The target was the BAG domain of bovine BAG family molecular chaperone regulator 5. Its site was a helical surface with a hydrophobic patch bordered by acidic, basic and polar side chains.

Target sequence: SHKAVWDVLGNLSEIQGEVLSFDGNRTDKNYIRLEELLTKQLLALDAVDPQGEEKCKAARKQAVKLAQNILSYLDLKS

Starting nanobody (VHH): EVQLVESGGGLVQPGGSLRLSCAASGFTIKYYDMGWFRQAPGQEREFVALIKFSEGGTDYEDSAKGRFTISRDNAKNTVYLQMNSLKPEDTGVYFCAAVLFGDSGADDAEYWGQGTQVTVSS

In silico complex, binder last:
């Protein structure tokens, strides 16, 4: 379960870079693709069961916050 | 700035109904699990209901099952709690919250509203 969370964090780092350089609007194919990629990361995190492990729970929470922040930034700049 | 603003509370007799609303601004609720919590005087905030950001997922505390319904309207950026068959034990301040994923303890909430008073009294 830690591996799943760390994989998502790596994915989010790459997606964040694309969001920072994005300059389209909500109808742009890249906006739709980035939103779908980020939503998939949130769904993957939702499926993670920390099983009471505090480090895993904290890492999952950090990843959720990051994904939501990237989505909010993408929404604001579009 | 982020705001969650609850409304719809009031004084109601046992057996009555209320519909609470929570209007969000400064963020979109679409990507958040959204929840309702209540706090009675001298008590900690307690989970009432949760609706997940994905479709189909709702959860309720035991005494709310069958009486309360949480719903969301992402287009209006608003969450609702329909409260039927109200009991004196339901009395408290009801708070709307944007919750980070997982089982919905108050510790997982990122944003809170100011609360709306619900009083169930004969």
């Amino acid at each position: 379960s830690h591996k799943a969370v760390w994989d998502v964090l790596g994915n989010l780092s790459e997606i964040q870079g694309e969001v920072l350089s994005f300059d389209g609007n909500r109808t742009d194919k890249n906006y739709i693709r980035l939103e779908e990629l980020l939503t998939k990361q949130l769904l993957a995190l939702d499926a993670v069961d920390p099983q009471g492990e505090e480090k895993c729970k904290a890492a999952r929470k950090q990843a959720v916050k990051l994904a939501q922040n990237i989505l909010s930034y993408l929404d604001l700049k579009s | 700035e982020v705001q969650l603003v609850e409304s719809g509370g009031g004084l109601v007799q046992p057996g009555g109904s209320l519909r609470l609303s929570c209007a969000a601004s400064g963020f979109t609720i679409k990507y958040y699990d959204m929840g309702w919590f209540r706090q009675a005087p001298g008590q900690e905030r307690e989970f009432v209901a949760l609706i997940k950001f994905s479709e189909g997922g709702t959860d309720y505390e035991d005494s709310a099952k069958g009486r309360f319904t949480i719903s969301r309207d992402n287009a209006k950026n608003t969450v609702y709690l329909q409260m039927n068959s109200l009991k004196p034990e339901d009395t408290g301040v009801y708070f709307c919250a944007a919750v980070l994923f997982g089982d919905s303890g108050a510790d997982d909430a990122e944003y809170w509203g100011q609360g709306t008073q619900v009083t169930v009294s004969s």

None of these binders was made or assayed, and all structures and outcomes were computed. Residues were numbered sequentially along each chain, not by an antibody scheme. Each variant was compared with the parent, the best design up to that point. Swaps came in pairs, so no outcome could be assigned to one alone.

The first variant changed binder Tyr31 to Phe and Asp108 to Leu. Tyr31, in CDR1, had hydrogen-bonded to target Glu35, lain against Glu35 and Leu71, and made a backbone hydrogen bond to Gln68. Asp108, in CDR3, had only grazed target Lys57 and Lys61. The modelled interface deteriorated, and no reliable binding geometry emerged. Losing the tyrosine hydroxyl, or an acid near two lysines, may have contributed.

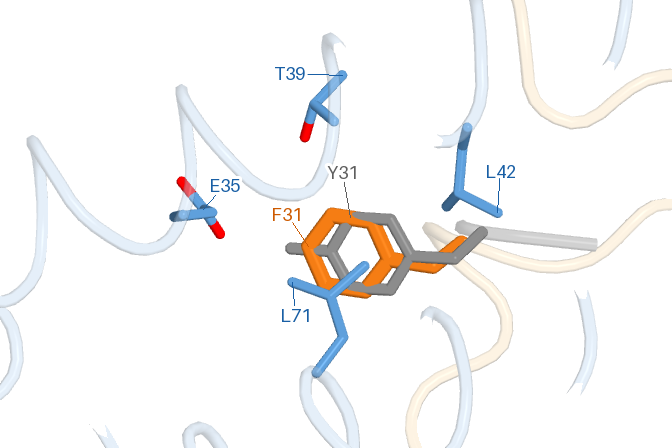
Binder Tyr31 to Phe, with the old side chain gray, the new one orange, and target Glu35, Thr39, Leu42 and Leu71 blue. Only one of the repeated predictions is pictured each time, with dashes for its possible hydrogen bonds; some don't hold up in repeat predictions, and the text doesn't count them.

Next came binder Tyr31 to Lys with Phe53 to Ile, replacing the ring beside target Glu35 and a CDR2 ring that had rested on target Leu42 and Leu43. The predicted interface deteriorated, leaving the binder's placement uncertain. Lysine could in principle pair with Glu35, but probably could not make up for two lost aromatic surfaces.

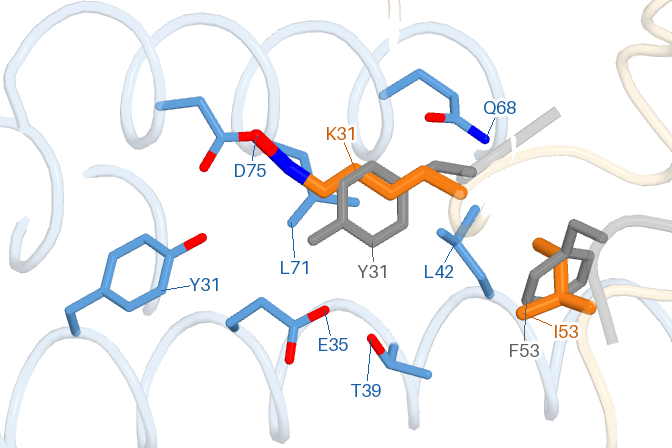
Binder Tyr31 to Lys and Phe53 to Ile, near target Glu35, Leu42 and Leu71.

Binder Tyr32 to Gln was paired with Lys52 to His. Tyr32, in CDR1, had leaned on target Gln68, while Lys52, in CDR2, had formed a salt bridge with target Asp46. The modelled interface deteriorated, with no dependable contacts to inspect. Histidine, shorter and mostly uncharged, was probably a poor substitute in that bridge.

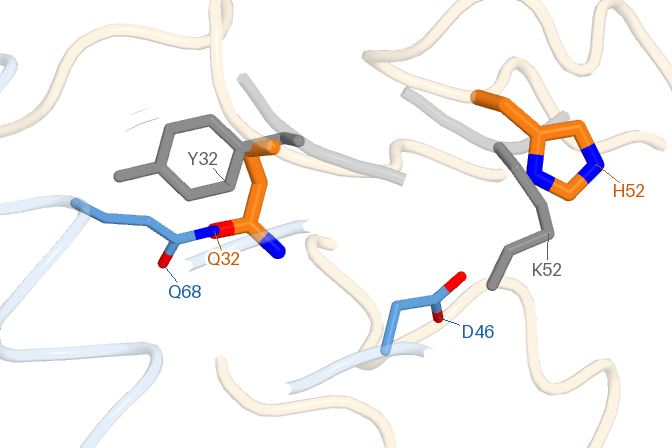
Binder Tyr32 to Gln and Lys52 to His, with target Asp46 and Gln68.

In CDR1, Lys30 to Tyr and Tyr31 to Arg replaced both partners of target Glu35, which had supplied a salt bridge and a hydrogen bond respectively. The computed interface deteriorated and its geometry was unresolved. Moving the positive charge along by one position apparently did not reproduce the original arrangement.

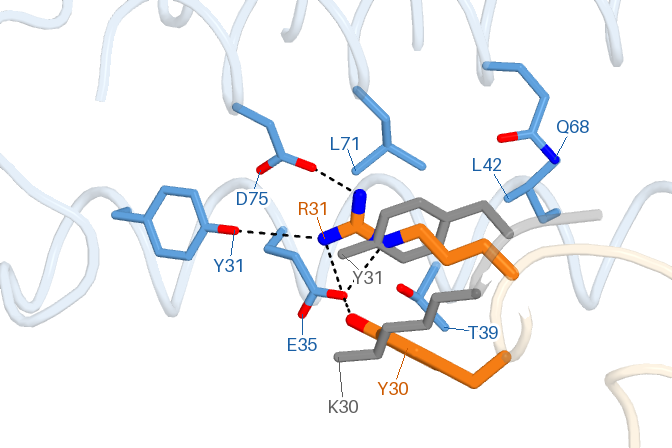
Binder Lys30 to Tyr and Tyr31 to Arg, near the target's Tyr31, Glu35 and Leu71.

Binder Tyr31 to Val and Phe53 to Ile put branched aliphatic groups where rings had met target Glu35 and Leu71, and Leu42 and Leu43, respectively. The modelled interface deteriorated, with no convincing placement. These smaller side chains may have lacked the reach of the rings.

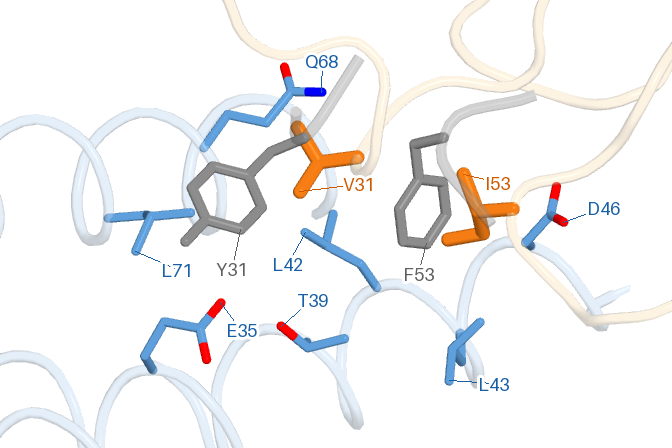
Binder Tyr31 to Val and Phe53 to Ile, with target Glu35, Leu42, Leu43 and Leu71.

A related variant combined binder Tyr31 to Val with Phe53 to Leu, at the same contacts with target Glu35 and the leucines. Here too the predicted interface deteriorated and no clear complex formed. Different branching at position 53 offered no rescue, at least alongside Val31.

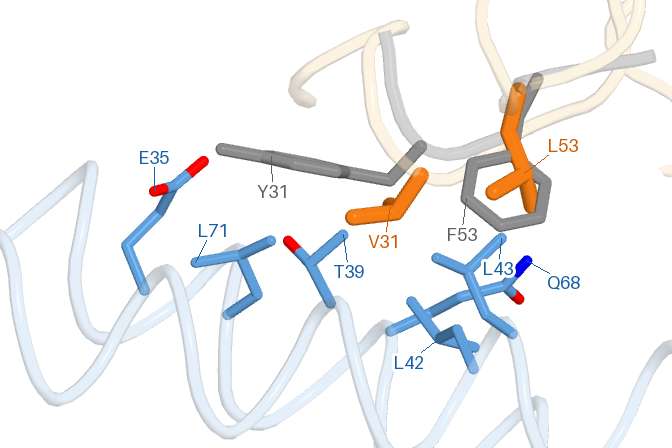
Binder Tyr31 to Val and Phe53 to Leu, with target Glu35, Leu42, Leu43 and Leu71.

Binder Lys30 to Glu came with Asp108 to Trp. The lysine had bridged to target Glu35, and the aspartate had skimmed target Lys57 and Lys61. The modelled interface deteriorated sharply. No trustworthy structure resulted, but repulsion between Glu30 and target Glu35 was a plausible cause, as was the bulk of tryptophan. The starting design remained the parent.

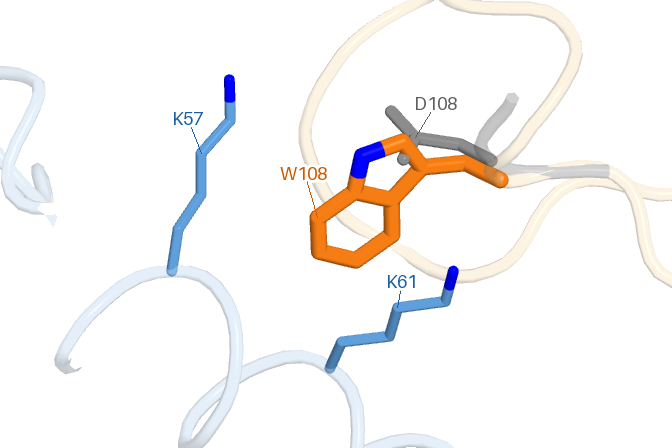
Binder Asp108 to Trp, beside target Lys57 and Lys61.

Binder Tyr32 to Thr was tried with Phe101 to Val. Tyr32 had lain against target Gln68, and Phe101, in CDR3, against target Leu42, Leu45, Asp46 and Val64. The modelled interface improved greatly, and this variant became the parent. Thr32 only brushed Gln68, and Val101 kept just Asp46 and Val64. However, binder Gly102 gained a backbone hydrogen bond to target Asp46, and binder Asp103 a salt bridge to target Arg60. A smaller residue at 101 may have let the neighbouring stretch of loop settle closer.

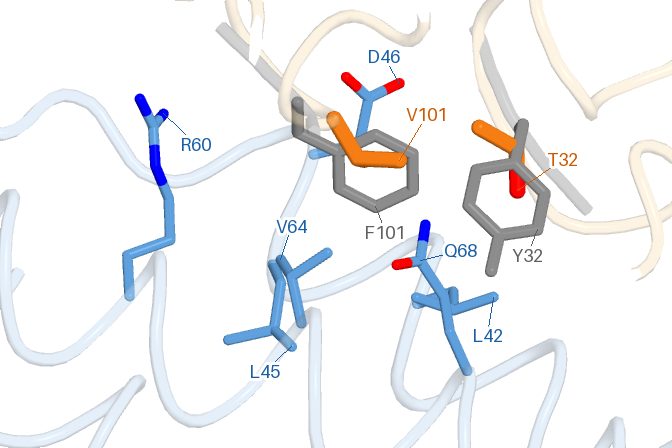
Binder Phe101 to Val and Tyr32 to Thr, with target Leu42, Asp46, Arg60, Val64 and Gln68.

Binder Tyr31 to Glu and Phe53 to Tyr altered the contacts with target Glu35 and Leu71 and with target Leu42 and Leu43. A large deterioration of the predicted interface followed, without a credible binding geometry. Glu31 would probably have repelled target Glu35, and the added hydroxyl at 53 may have suited the leucines poorly.

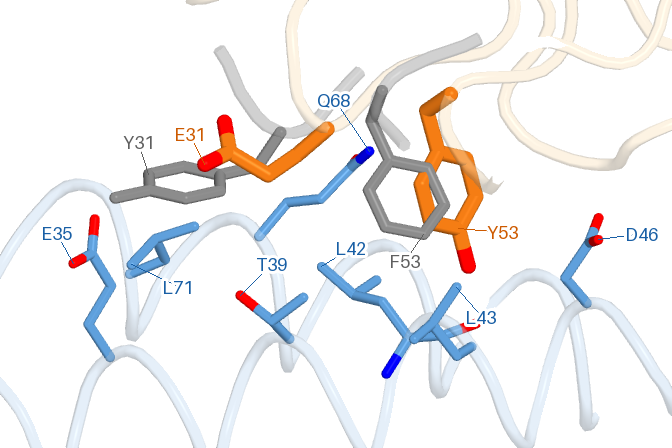
Binder Tyr31 to Glu and Phe53 to Tyr, near target Glu35, Leu42, Leu43 and Leu71.

The next swaps were binder Thr32 to His and Asp103 to Glu. Thr32 had scarcely reached target Gln68, while Asp103, in CDR3, had paired with target Arg60. The modelled interface improved, and both swaps were kept. His32 lay against Gln68 and hydrogen-bonded to it, and Glu103 held the Arg60 bridge while also contacting target Lys61. Greater reach plausibly helped at either position. Binder Val101 traded target Val64 for Leu42 and gained a backbone hydrogen bond to Arg60. Binder Asp108 bridged to Lys61, and Gly102 lost its bond to target Asp46.

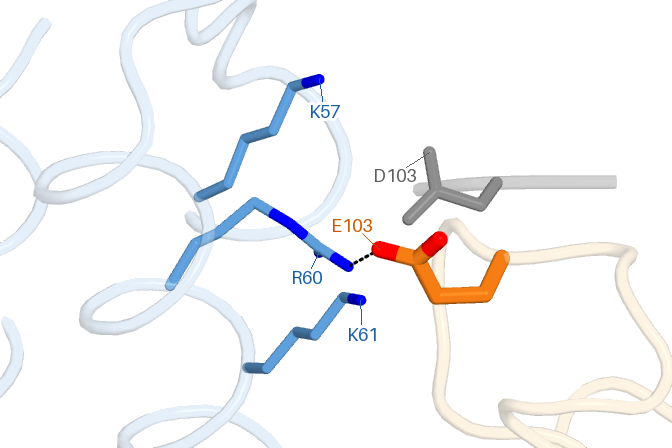
Binder Asp103 to Glu, with target Lys57, Arg60 and Lys61.

In CDR3, Val101 to Ile was combined with Glu110 to Asp. Val101 had touched target Leu42 and Asp46 and made the backbone bond to Arg60, whereas Glu110 had only grazed target Gln68. The computed interface improved, giving a new parent. Ile101 kept those contacts and added target Val64, and Asp110 formed a salt bridge with target Lys65. Fuller packing and the new charge pair apparently outweighed the losses: binder Leu100 left Lys65, and binder Glu103 and Asp108 lost their interactions with target Lys61.

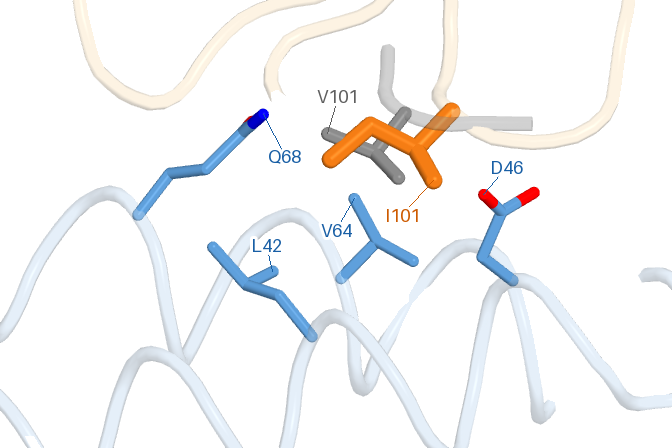
Binder Val101 to Ile, with target Leu42, Asp46, Val64 and Gln68.

Binder His32 to Thr was paired with Ile101 to Leu. In this parent His32 had simply rested on target Gln68, and Ile101 had spanned target Leu42, Asp46 and Val64. The modelled interface deteriorated. Thr32 made little contact, and Leu101 lost Asp46 while keeping the other two and the backbone bond to target Arg60. The bridges from binder Lys30 and Glu103 disappeared, and binder Asp33 approached the like-charged Asp46. New contacts from binder Thr28 to target Ser72 and binder Asp110 to target Lys61 did not compensate. The altered shapes may have shifted how the whole binder sat.

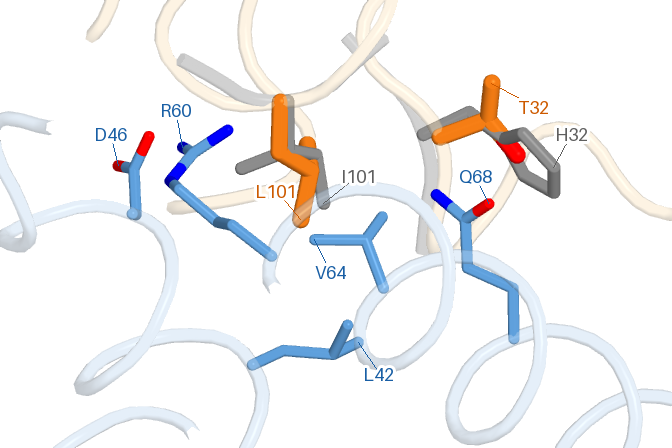
Binder Ile101 to Leu and His32 to Thr, with target Leu42, Asp46, Arg60, Val64 and Gln68.

Binder Tyr31 to Ile and Ile101 to Glu changed the residue facing target Glu35 and Leu71 and the one covering target Leu42, Asp46 and Val64. The predicted interface deteriorated severely, and the binder could not be placed reliably. An acid among hydrophobic groups and next to Asp46 was probably costly, as was losing the tyrosine's hydrogen bond.

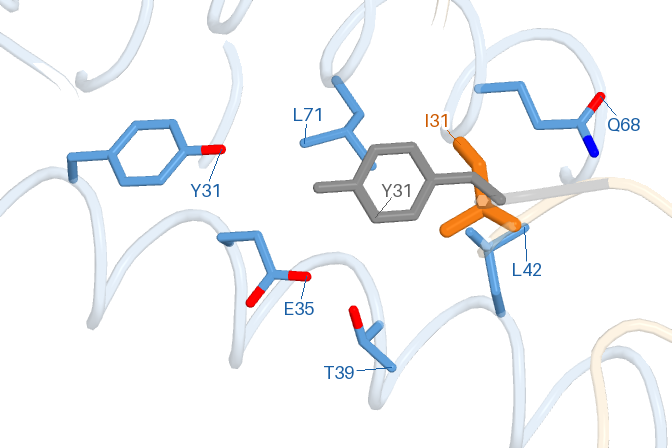
Binder Tyr31 to Ile, near the target's Tyr31, Glu35, Gln68 and Leu71.

Binder Gly57 to Lys came with Glu103 to Asp. Gly57, in CDR2, had made no consistent target contact, while Glu103 had bridged to target Arg60. The modelled interface deteriorated. Neither new residue engaged the target steadily, and binder Asp33 drew near target Asp46, although binder Asp108 bridged to target Lys61. Aspartate at 103 had reached Arg60 in an earlier parent, so its shorter length probably made the bridge more dependent on the surrounding loop.

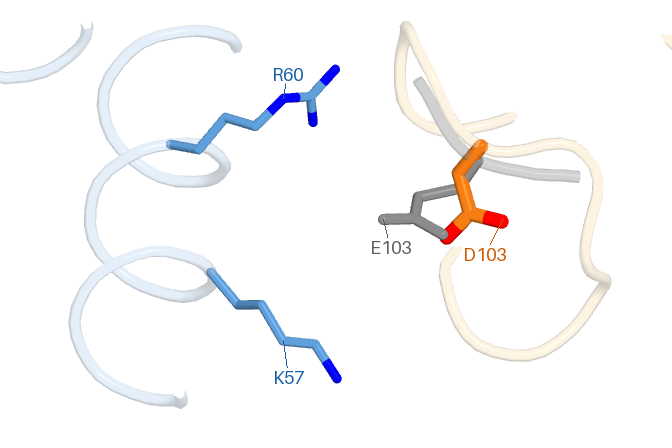
Binder Glu103 to Asp, beside target Lys57 and Arg60.

The best design overall was the parent produced by Val101 to Ile and Glu110 to Asp. Relative to the start it carried Tyr32 to His, Phe101 to Ile, Asp103 to Glu and Glu110 to Asp, and its interface was confidently modelled and greatly improved.

Final sequence: EVQLVESGGGLVQPGGSLRLSCAASGFTIKYHDMGWFRQAPGQEREFVALIKFSEGGTDYEDSAKGRFTISRDNAKNTVYLQMNSLKPEDTGVYFCAAVLIGESGADDADYWGQGTQVTVSS

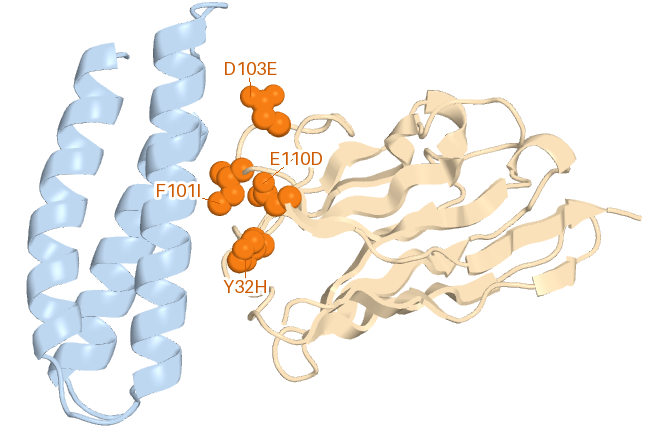
The final complex, with the target pale blue, the binder pale orange, and side chains that differ from the start as orange spheres.

The predictions favored a binder that covered the target's hydrophobic patch and matched the charges around it. At the centre, that meant binder Phe53 on target Leu42 and Leu43, binder Leu100 on target Lys61 and Val64, and a beta-branched hydrophobic residue at 101, preferably isoleucine. In CDR1 they favored Tyr31, whose ring and hydroxyl suited target Leu71 and Glu35, and His32 against target Gln68. Around the edge they favored binder lysines at 30 and 52 for target Glu35 and Asp46, and binder Glu103 and Asp110 for target Arg60 and Lys65. Within the limits of paired swaps, they disfavored every tested replacement of binder Tyr31 or Phe53, the loss of either lysine, and above all an acid at 30, 31 or 101, where it would face one of the target's own.